Side-chain swaps in a minibinder against an Actinomycetota anti-sigma regulatory factor

The starting design is a 63-residue minibinder that rests against its target, an anti-sigma regulatory factor from Actinomycetota, mainly through two helices. Three strands lie between these helices in the sequence. All structures and outcomes described here are computed, and none is measured.

Target sequence: MVDTIDLAVPADPIYVGLIRSAAAHIAAHADLTLDAIDDLRLAVDEAFAVLIAHNPESGTVSVRFHIHADHLAVEMTGPSGGPEPDRSSFAWTVLTALVHEVTTEVLPGKLVKLTLTAKAVASA

Starting design: SELEEALAQLEARKEAAEAAAESPDGELDADGLLVYYEGELYLSLDEIYDIIGERIIEKFENQ

Structure prediction before any mutation:
Amino acid sequence: MVDTIDLAVPADPIYVGLIRSAAAHIAAHADLTLDAIDDLRLAVDEAFAVLIAHNPESGTVSVRFHIHADHLAVEMTGPSGGPEPDRSSFAWTVLTALVHEVTTEVLPGKLVKLTLTAKAVASA
Amino acid sequence: SELEEALAQLEARKEAAEAAAESPDGELDADGLLVYYEGELYLSLDEIYDIIGERIIEKFENQ
């Protein structure tokens, strides 16, 4: 059974620290290495910035953590205000350098979802 | 090269973050540079950008 944890904050940079702290805590429970936890914390910051870049202080950033036996998936959905991130962008380069996999999806209401997948100890 | 371009962009982002950190009115820019700050990550800006740089290099070496 996959454990899930949900949280939501206003789309305001002042709140990214809460998401970062939650990600680190959950990643430790998911048995990620210290390096992978630090990488995920940085990836969450980058993803948050991407999600609010075109529509700052409007709406909500929703985060769902999926704790699997061998990986942690972090879904982050935000108002963006623009298209999903370009696969050639520097933000994409940073995200894919920090975590095992990054996917994107445009949702109804012009929301953008980024899913970050970090592997646990056996995959590190 | 693509790696050299990525590292140059990373250095430019780091320089912008350092400049913004010295501003009392520092704001999040479109690239999210101000979300990386020392106190909440338990890492200095130098350490943060060193980690990112190392991961970018590893990414290109594994291609």

In the binder's first helix, Q9, L10 and R13 gather around target F90, and R13 forms a salt bridge with target E46. Binder L28, in the first strand, touches target P13. Along the second helix, I48 and I51 meet target L42, I52 meets target V94, and I56 meets target T93. Further along, binder R55 pairs with target D39 while lying against A97 and L98, and binder K59 rests on target T96 and A97. Each variant is compared with the working design, the best one so far.

In comparison to the starting design, the binder carrying L45T+G53A shows no real change in predicted affinity. Neither loop position 45 nor second-helix position 53 has a persistent target contact, before or after. Elsewhere, binder L41 gains target F48, while binder I51 and R55 lose target L42 and L98, respectively. The swaps are not kept.

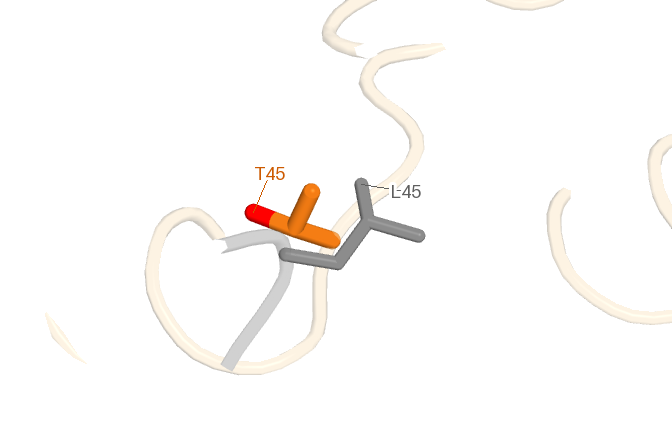
The L45T site, with no target residue near enough to draw; close-ups show old side chains in gray, new ones in orange and target residues in blue. Throughout, dashed lines are the polar contacts of just the one model drawn; some don't hold up in repeat predictions, and the text doesn't count them.

It would seem that L10D+E40G leaves predicted affinity lower, and the variant cannot be placed reliably on the target. Aspartate puts a charge where leucine covered the ring of target F90. Glycine may loosen the third strand, where E40 only grazed target G17, R20 and R41. Either swap could be responsible.

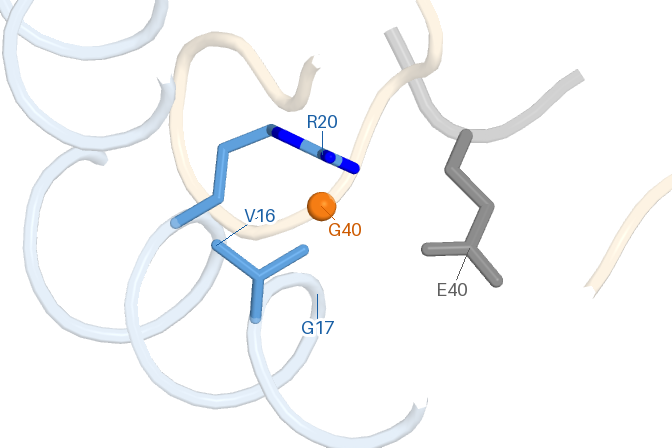
E40G overlaid on the earlier design's pose, with target V16, G17 and R20.

Once G32P+I56F is introduced, the modelled interaction weakens, and no dependable binding arrangement emerges. Phenylalanine may be too bulky where isoleucine met target T93. Alternatively, proline may strain the loop at position 32, where glycine had no lasting target contact but allowed the backbone more freedom.

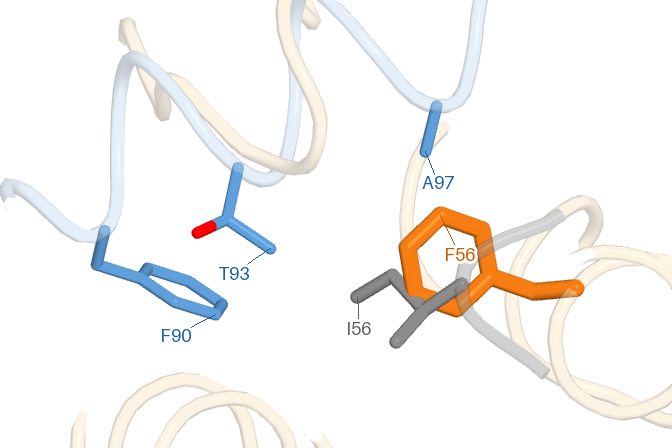
I56F overlaid on the earlier design's pose, with target F90, T93 and A97.

I48D is predicted to render the binder more potent at binding the target. The second-helix isoleucine lay against target L42; aspartate keeps that contact and adds a salt bridge to neighbouring R41, and the binder shifts on the target. The charge pairing is the likely benefit. This variant becomes the working design.

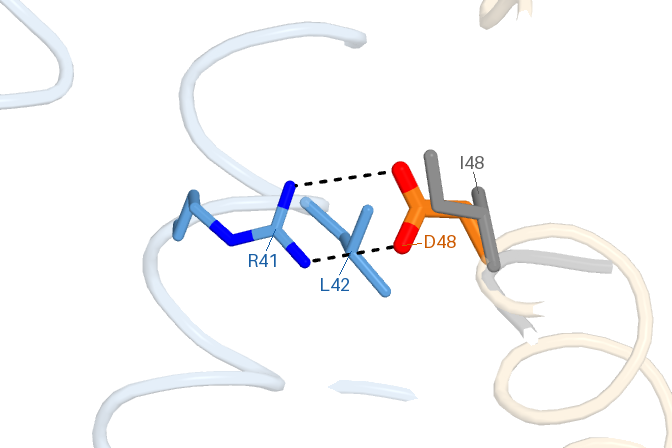
I48D with target R41 and L42.

The G53A variant's computed binding parallels that of the working design. Alanine generally suits a helix better than glycine, but neither engages the target here. A hydrogen bond from binder K59 to target T96 disappears without evident cost, and the swap is not kept.

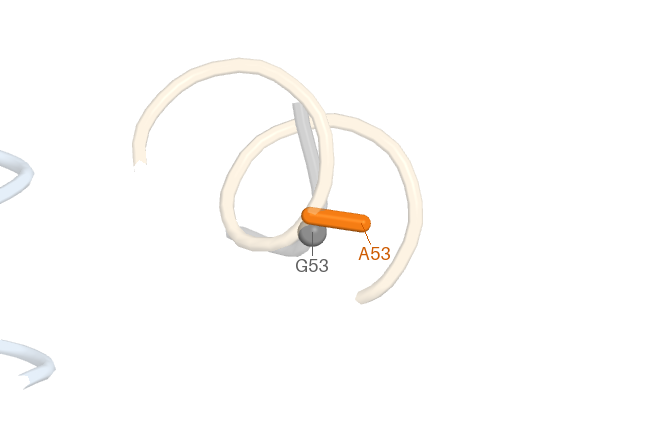
The G53A site, with no target residue within drawing range.

Given R13L, the model would expect binding that is essentially unaltered. Arginine formed a salt bridge with target E46 and lay against F90, whereas leucine merely brushes F90. This suggests that the salt bridge contributes little overall, as can happen when charges are also well satisfied by water. The working design retains R13.

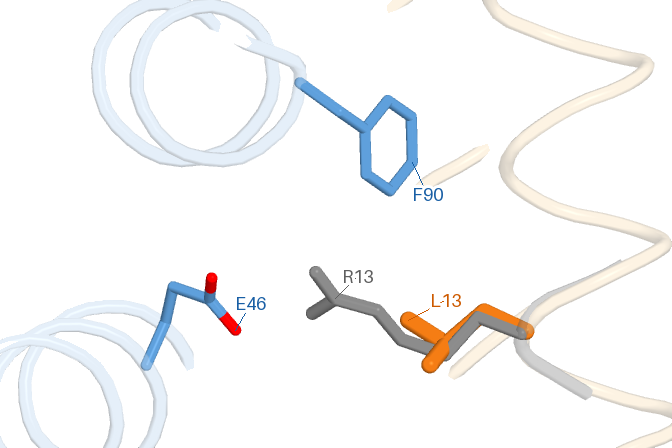
R13L with target E46 and F90.

In comparison to the working design, the binder carrying L10E+R13N shows a large loss of predicted affinity, and its placement becomes uncertain. Both original side chains covered target F90, and arginine also paired with target E46. Since R13L gave up that pairing harmlessly, the likelier problem is that a charged and a short polar residue now face an aromatic ring.

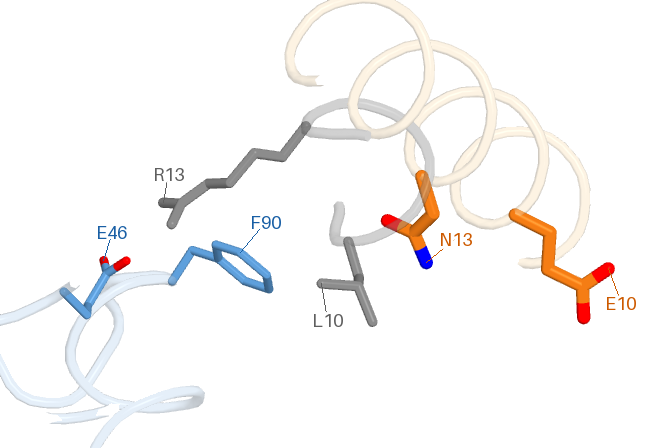
L10E+R13N overlaid on the earlier design's pose, with target E46 and F90.

It would seem that D29V+I56L leaves predicted affinity much higher. In the first strand, an aspartate that hardly reached target R20 gives way to a valine resting on target P13 and I14. Leucine at 56 keeps target T93 and also reaches A97. In addition, binder L41 meets target V16, and binder F60 meets target T93. Broader nonpolar contact plausibly explains the gain, though neither swap can be credited alone. Both join I48D in the working design.

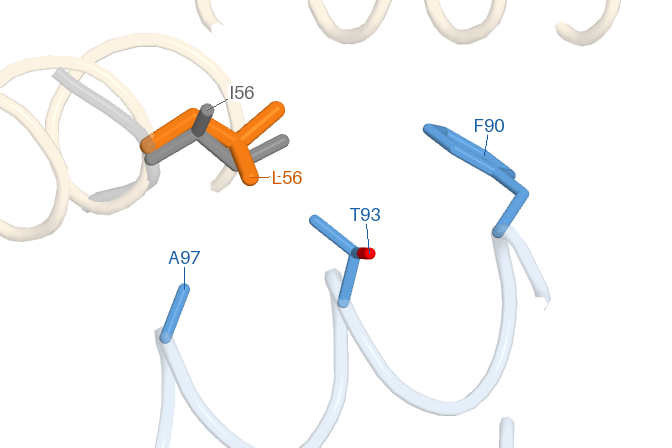
I56L with target F90, T93 and A97.

Once Q9M+Y36V is introduced, the modelled interaction weakens sharply. Methionine still touches target F90, and valine in the second strand still touches target P13. The losses are in the third strand, where L41 leaves target F48 and L43 leaves target D45, although binder L34 gains target V16. The large tyrosine may help seat the strands, but its role cannot be separated from that of Q9.

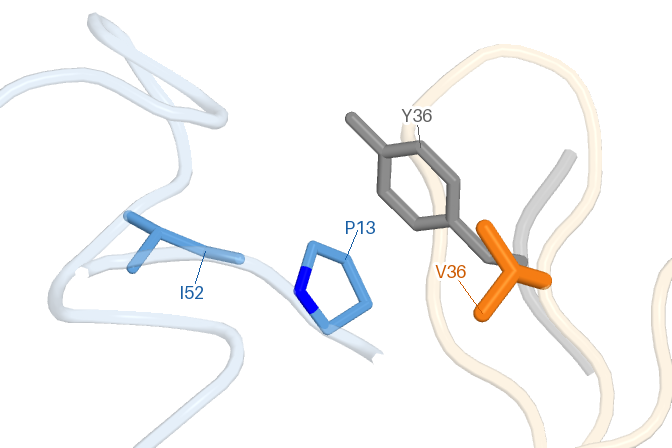
Y36V with target P13 and I52.

L33A+L56R is predicted to render the binder far less potent, with no trustworthy model of the complex. Alanine shortens a second-strand side chain that lay along target R20. Arginine brings length and charge to the spot where leucine fitted against the small, uncharged target residues T93 and A97. That mismatch is a plausible cause, though both swaps may contribute.

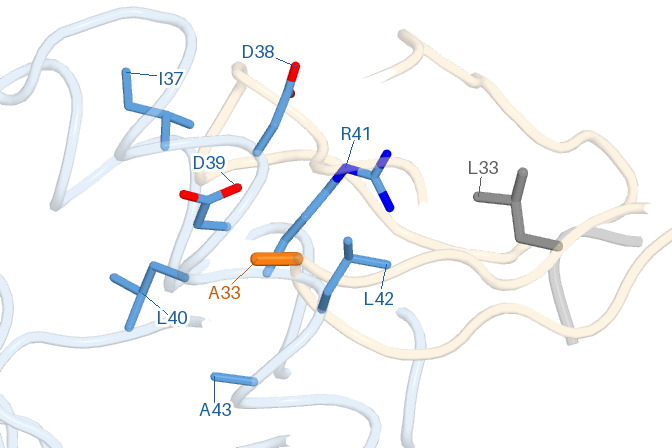
L33A overlaid on the earlier design's pose, with target residues I37 through A43.

The I52Y variant's computed binding falls far below that of the working design. Binder I52 touched target V94; tyrosine also reaches target L42 and L98 and hydrogen-bonds to E46. In the strands, however, V29, L41 and L43 lose target I14, V16 and D45, respectively, while L34 picks up V16. The larger ring seems to make its local contacts at the expense of the fit elsewhere.

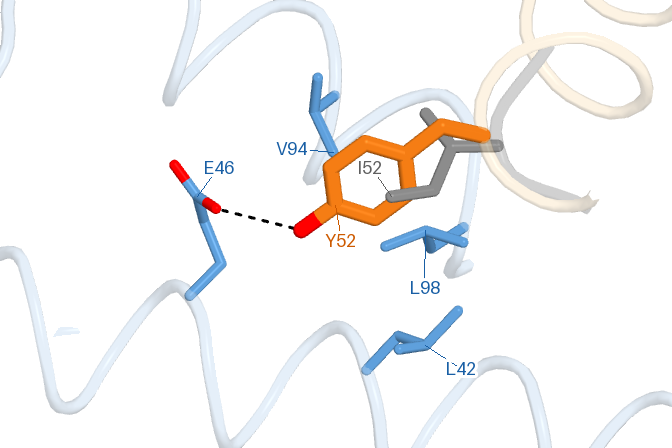
I52Y with target L42, E46, V94 and L98.

Given A6E+L10Y, the model would expect binding that is greatly diminished. Alanine only skimmed target F90 and T93, whereas glutamate settles on T93, and tyrosine keeps leucine's contact with F90. Binder Q9 gains hydrogen bonds to target T93 and the S88 backbone, and binder L34 trades target D45 for V16. Meanwhile, binder R13 loses its salt bridge and V29 loses target I14. Extra bulk on the first helix may unsettle the wider interface.

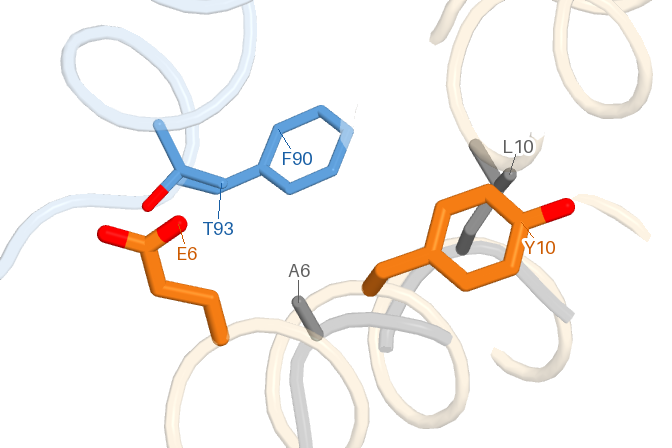
A6E+L10Y with target F90 and T93.

In comparison to the working design, the binder carrying A30Y shows a loss of predicted affinity. The loop alanine sat at the fringe of target V16, G17 and R20. Tyrosine lies on G17 and R20 and hydrogen-bonds to target S21. Target R20 in turn loses binder L33 and forms a salt bridge with binder D48. This rearrangement may be costly, but the contacts do not clearly explain the result.

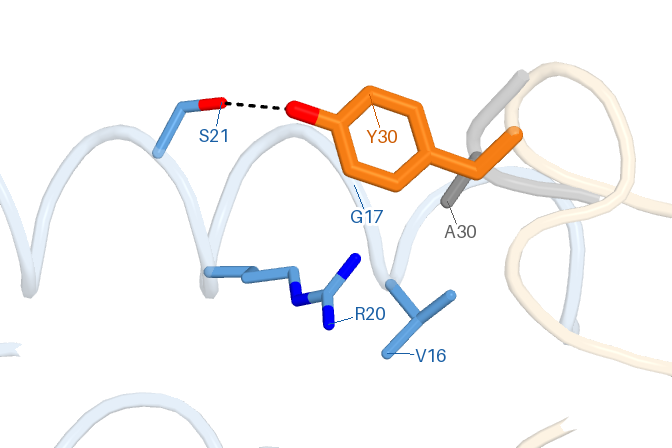
A30Y with target V16, G17, R20 and S21.

It would seem that L34E leaves predicted affinity much lower, and the binder finds no reliable position. The second-strand leucine lay against target R20 and D45. Although glutamate could in principle pair with R20, it would sit close to the like charge of D45 and give up nonpolar surface. Charged neighbours apparently do not make this a site for an acid.

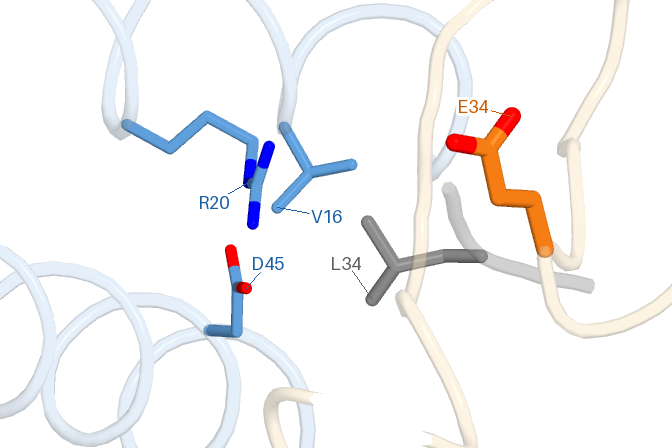
L34E overlaid on the earlier design's pose, with target V16, R20 and D45.

Once R13E+L34Y is introduced, the modelled interaction weakens greatly, and the geometry of the complex is uncertain. Glutamate at 13 could repel target E46, arginine's former partner, and is a poor match for target F90. Tyrosine may crowd the space that leucine filled beside target R20 and D45. The two effects cannot be told apart.

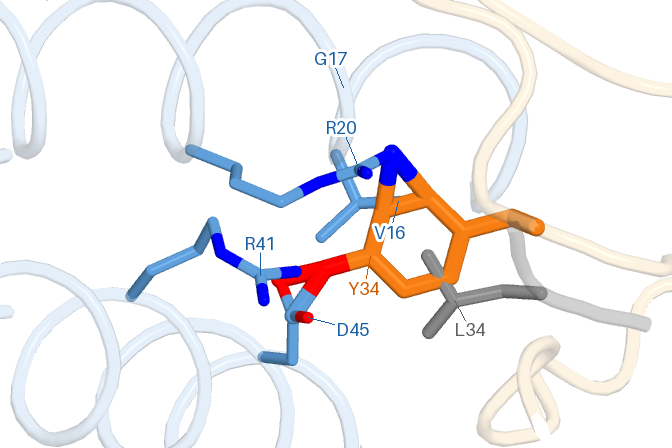
L34Y with target V16, G17, R20, R41 and D45.

L33S+L34I is predicted to render the binder more potent. Serine replaces leucine's packing against target R20 with a hydrogen bond. Isoleucine, whose branched shape suits a strand, keeps target R20 and D45 and adds V16. Binder L41 moves from target V16 to target I52. A small polar residue beside an aliphatic one appears to suit this mixed surface, and both swaps enter the working design.

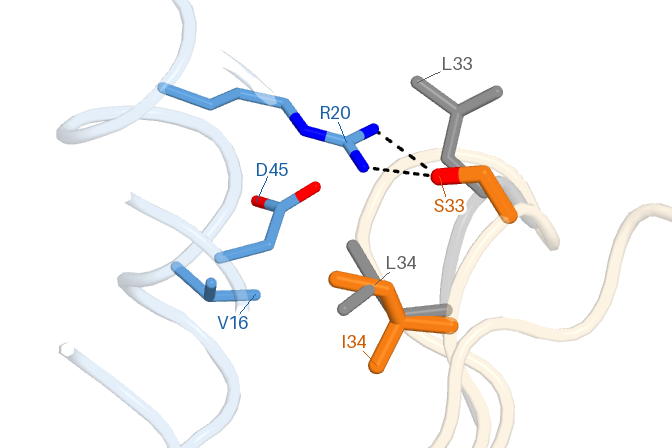
L33S+L34I with target V16, R20 and D45.

The D48I variant's computed binding underperforms the working design by a wide margin. Restoring isoleucine preserves the contact with target L42 but removes the salt bridge to R41. Binder V29, L43 and F60 also lose target I14, L42 and T93, respectively. Aspartate is thus favoured in two sequence backgrounds, which suggests that its charge pairing helps position the whole binder.

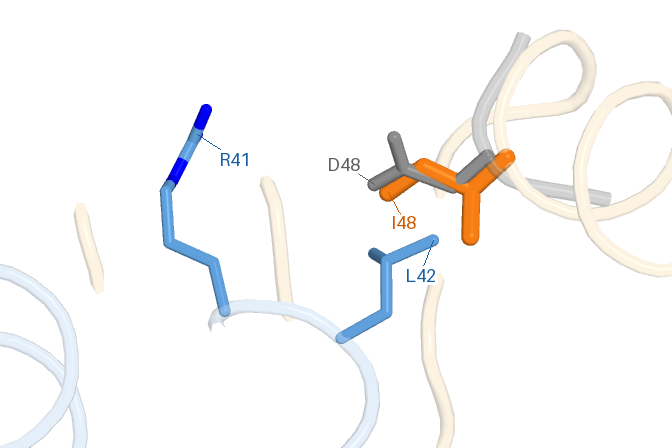
D48I with target R41 and L42.

Given F60W, the model would expect binding that is about the same. Phenylalanine, near the end of the second helix, touches target T93, whereas tryptophan holds no consistent contact. This peripheral packing therefore seems dispensable. The working design keeps F60.

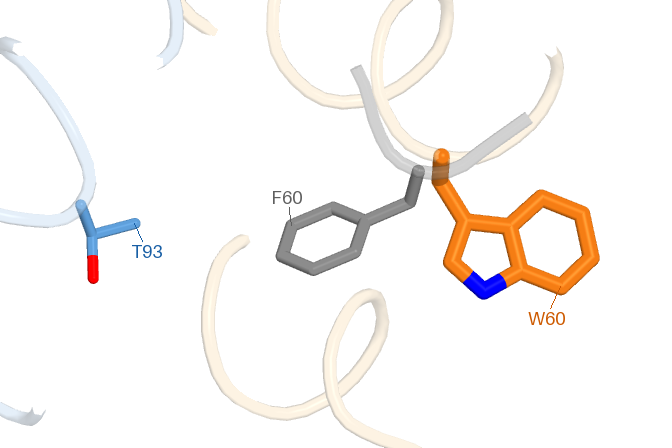
F60W with target T93.

In comparison to the working design, the binder carrying Q9M+V29S shows a large loss of predicted affinity. Methionine keeps glutamine's contact with target F90, but serine abandons valine's contact with target I14. Binder I34 loses target D45, and binder L41 slips from target I52 back to V16. Removing the nonpolar side chain at 29 is a plausible cause, yet both variants containing Q9M fare poorly, so it may share the blame.

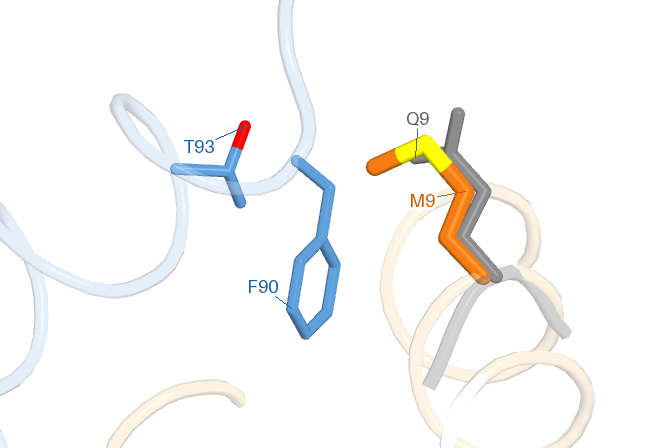
Q9M with target F90 and T93.

The best design overall carries D29V+L33S+L34I+I48D+I56L. It is predicted to bind far better than the starting design, and its interface is modelled with confidence.

Final design: SELEEALAQLEARKEAAEAAAESPDGELVADGSIVYYEGELYLSLDEDYDIIGERLIEKFENQ

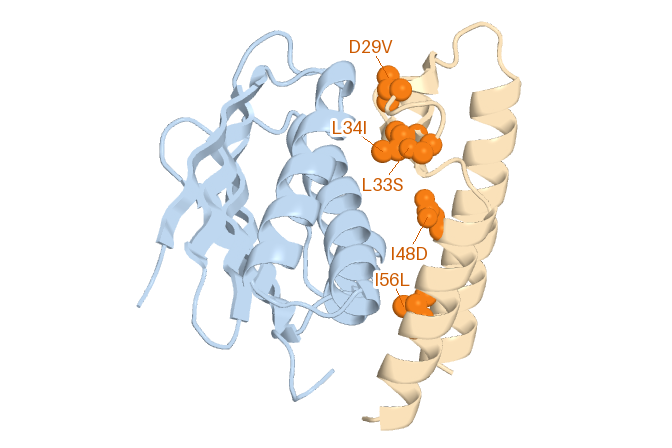
The whole final complex, with the target in pale blue, the binder in pale orange and side chains that differ from the start as orange spheres.

The predictions favour a binder that engages this target with its strands as well as its helices. The best-supported preference is aspartate at binder position 48, paired with target R41. Further along that helix, they favour medium-sized aliphatic residues: isoleucine at 52 against target V94, and leucine at 56 against target T93 and A97. On the strands, they favour valine at 29 on target I14, serine at 33 bonded to target R20, and isoleucine at 34 across target V16, R20 and D45. The choices at 29, 33, 34 and 56 rest on paired swaps.

The favoured interface also keeps binder Q9, L10 and R13 around target F90, with leucine tolerated at 13, and binder Y36 on target P13. Binder L41 covers target P13, F48, A49 and I52, binder L43 and I51 meet target L42, and binder R55 pairs with target D39, although these binder positions are not varied.

The predictions disfavour an acid at 34 and tyrosine at 30 or 52. Less certainly, because other swaps accompany them, they disfavour acids facing target F90 and bulky or charged residues at 56. Overall, they favour side chains that let the strands and helices sit on the target together over larger ones that add local contacts.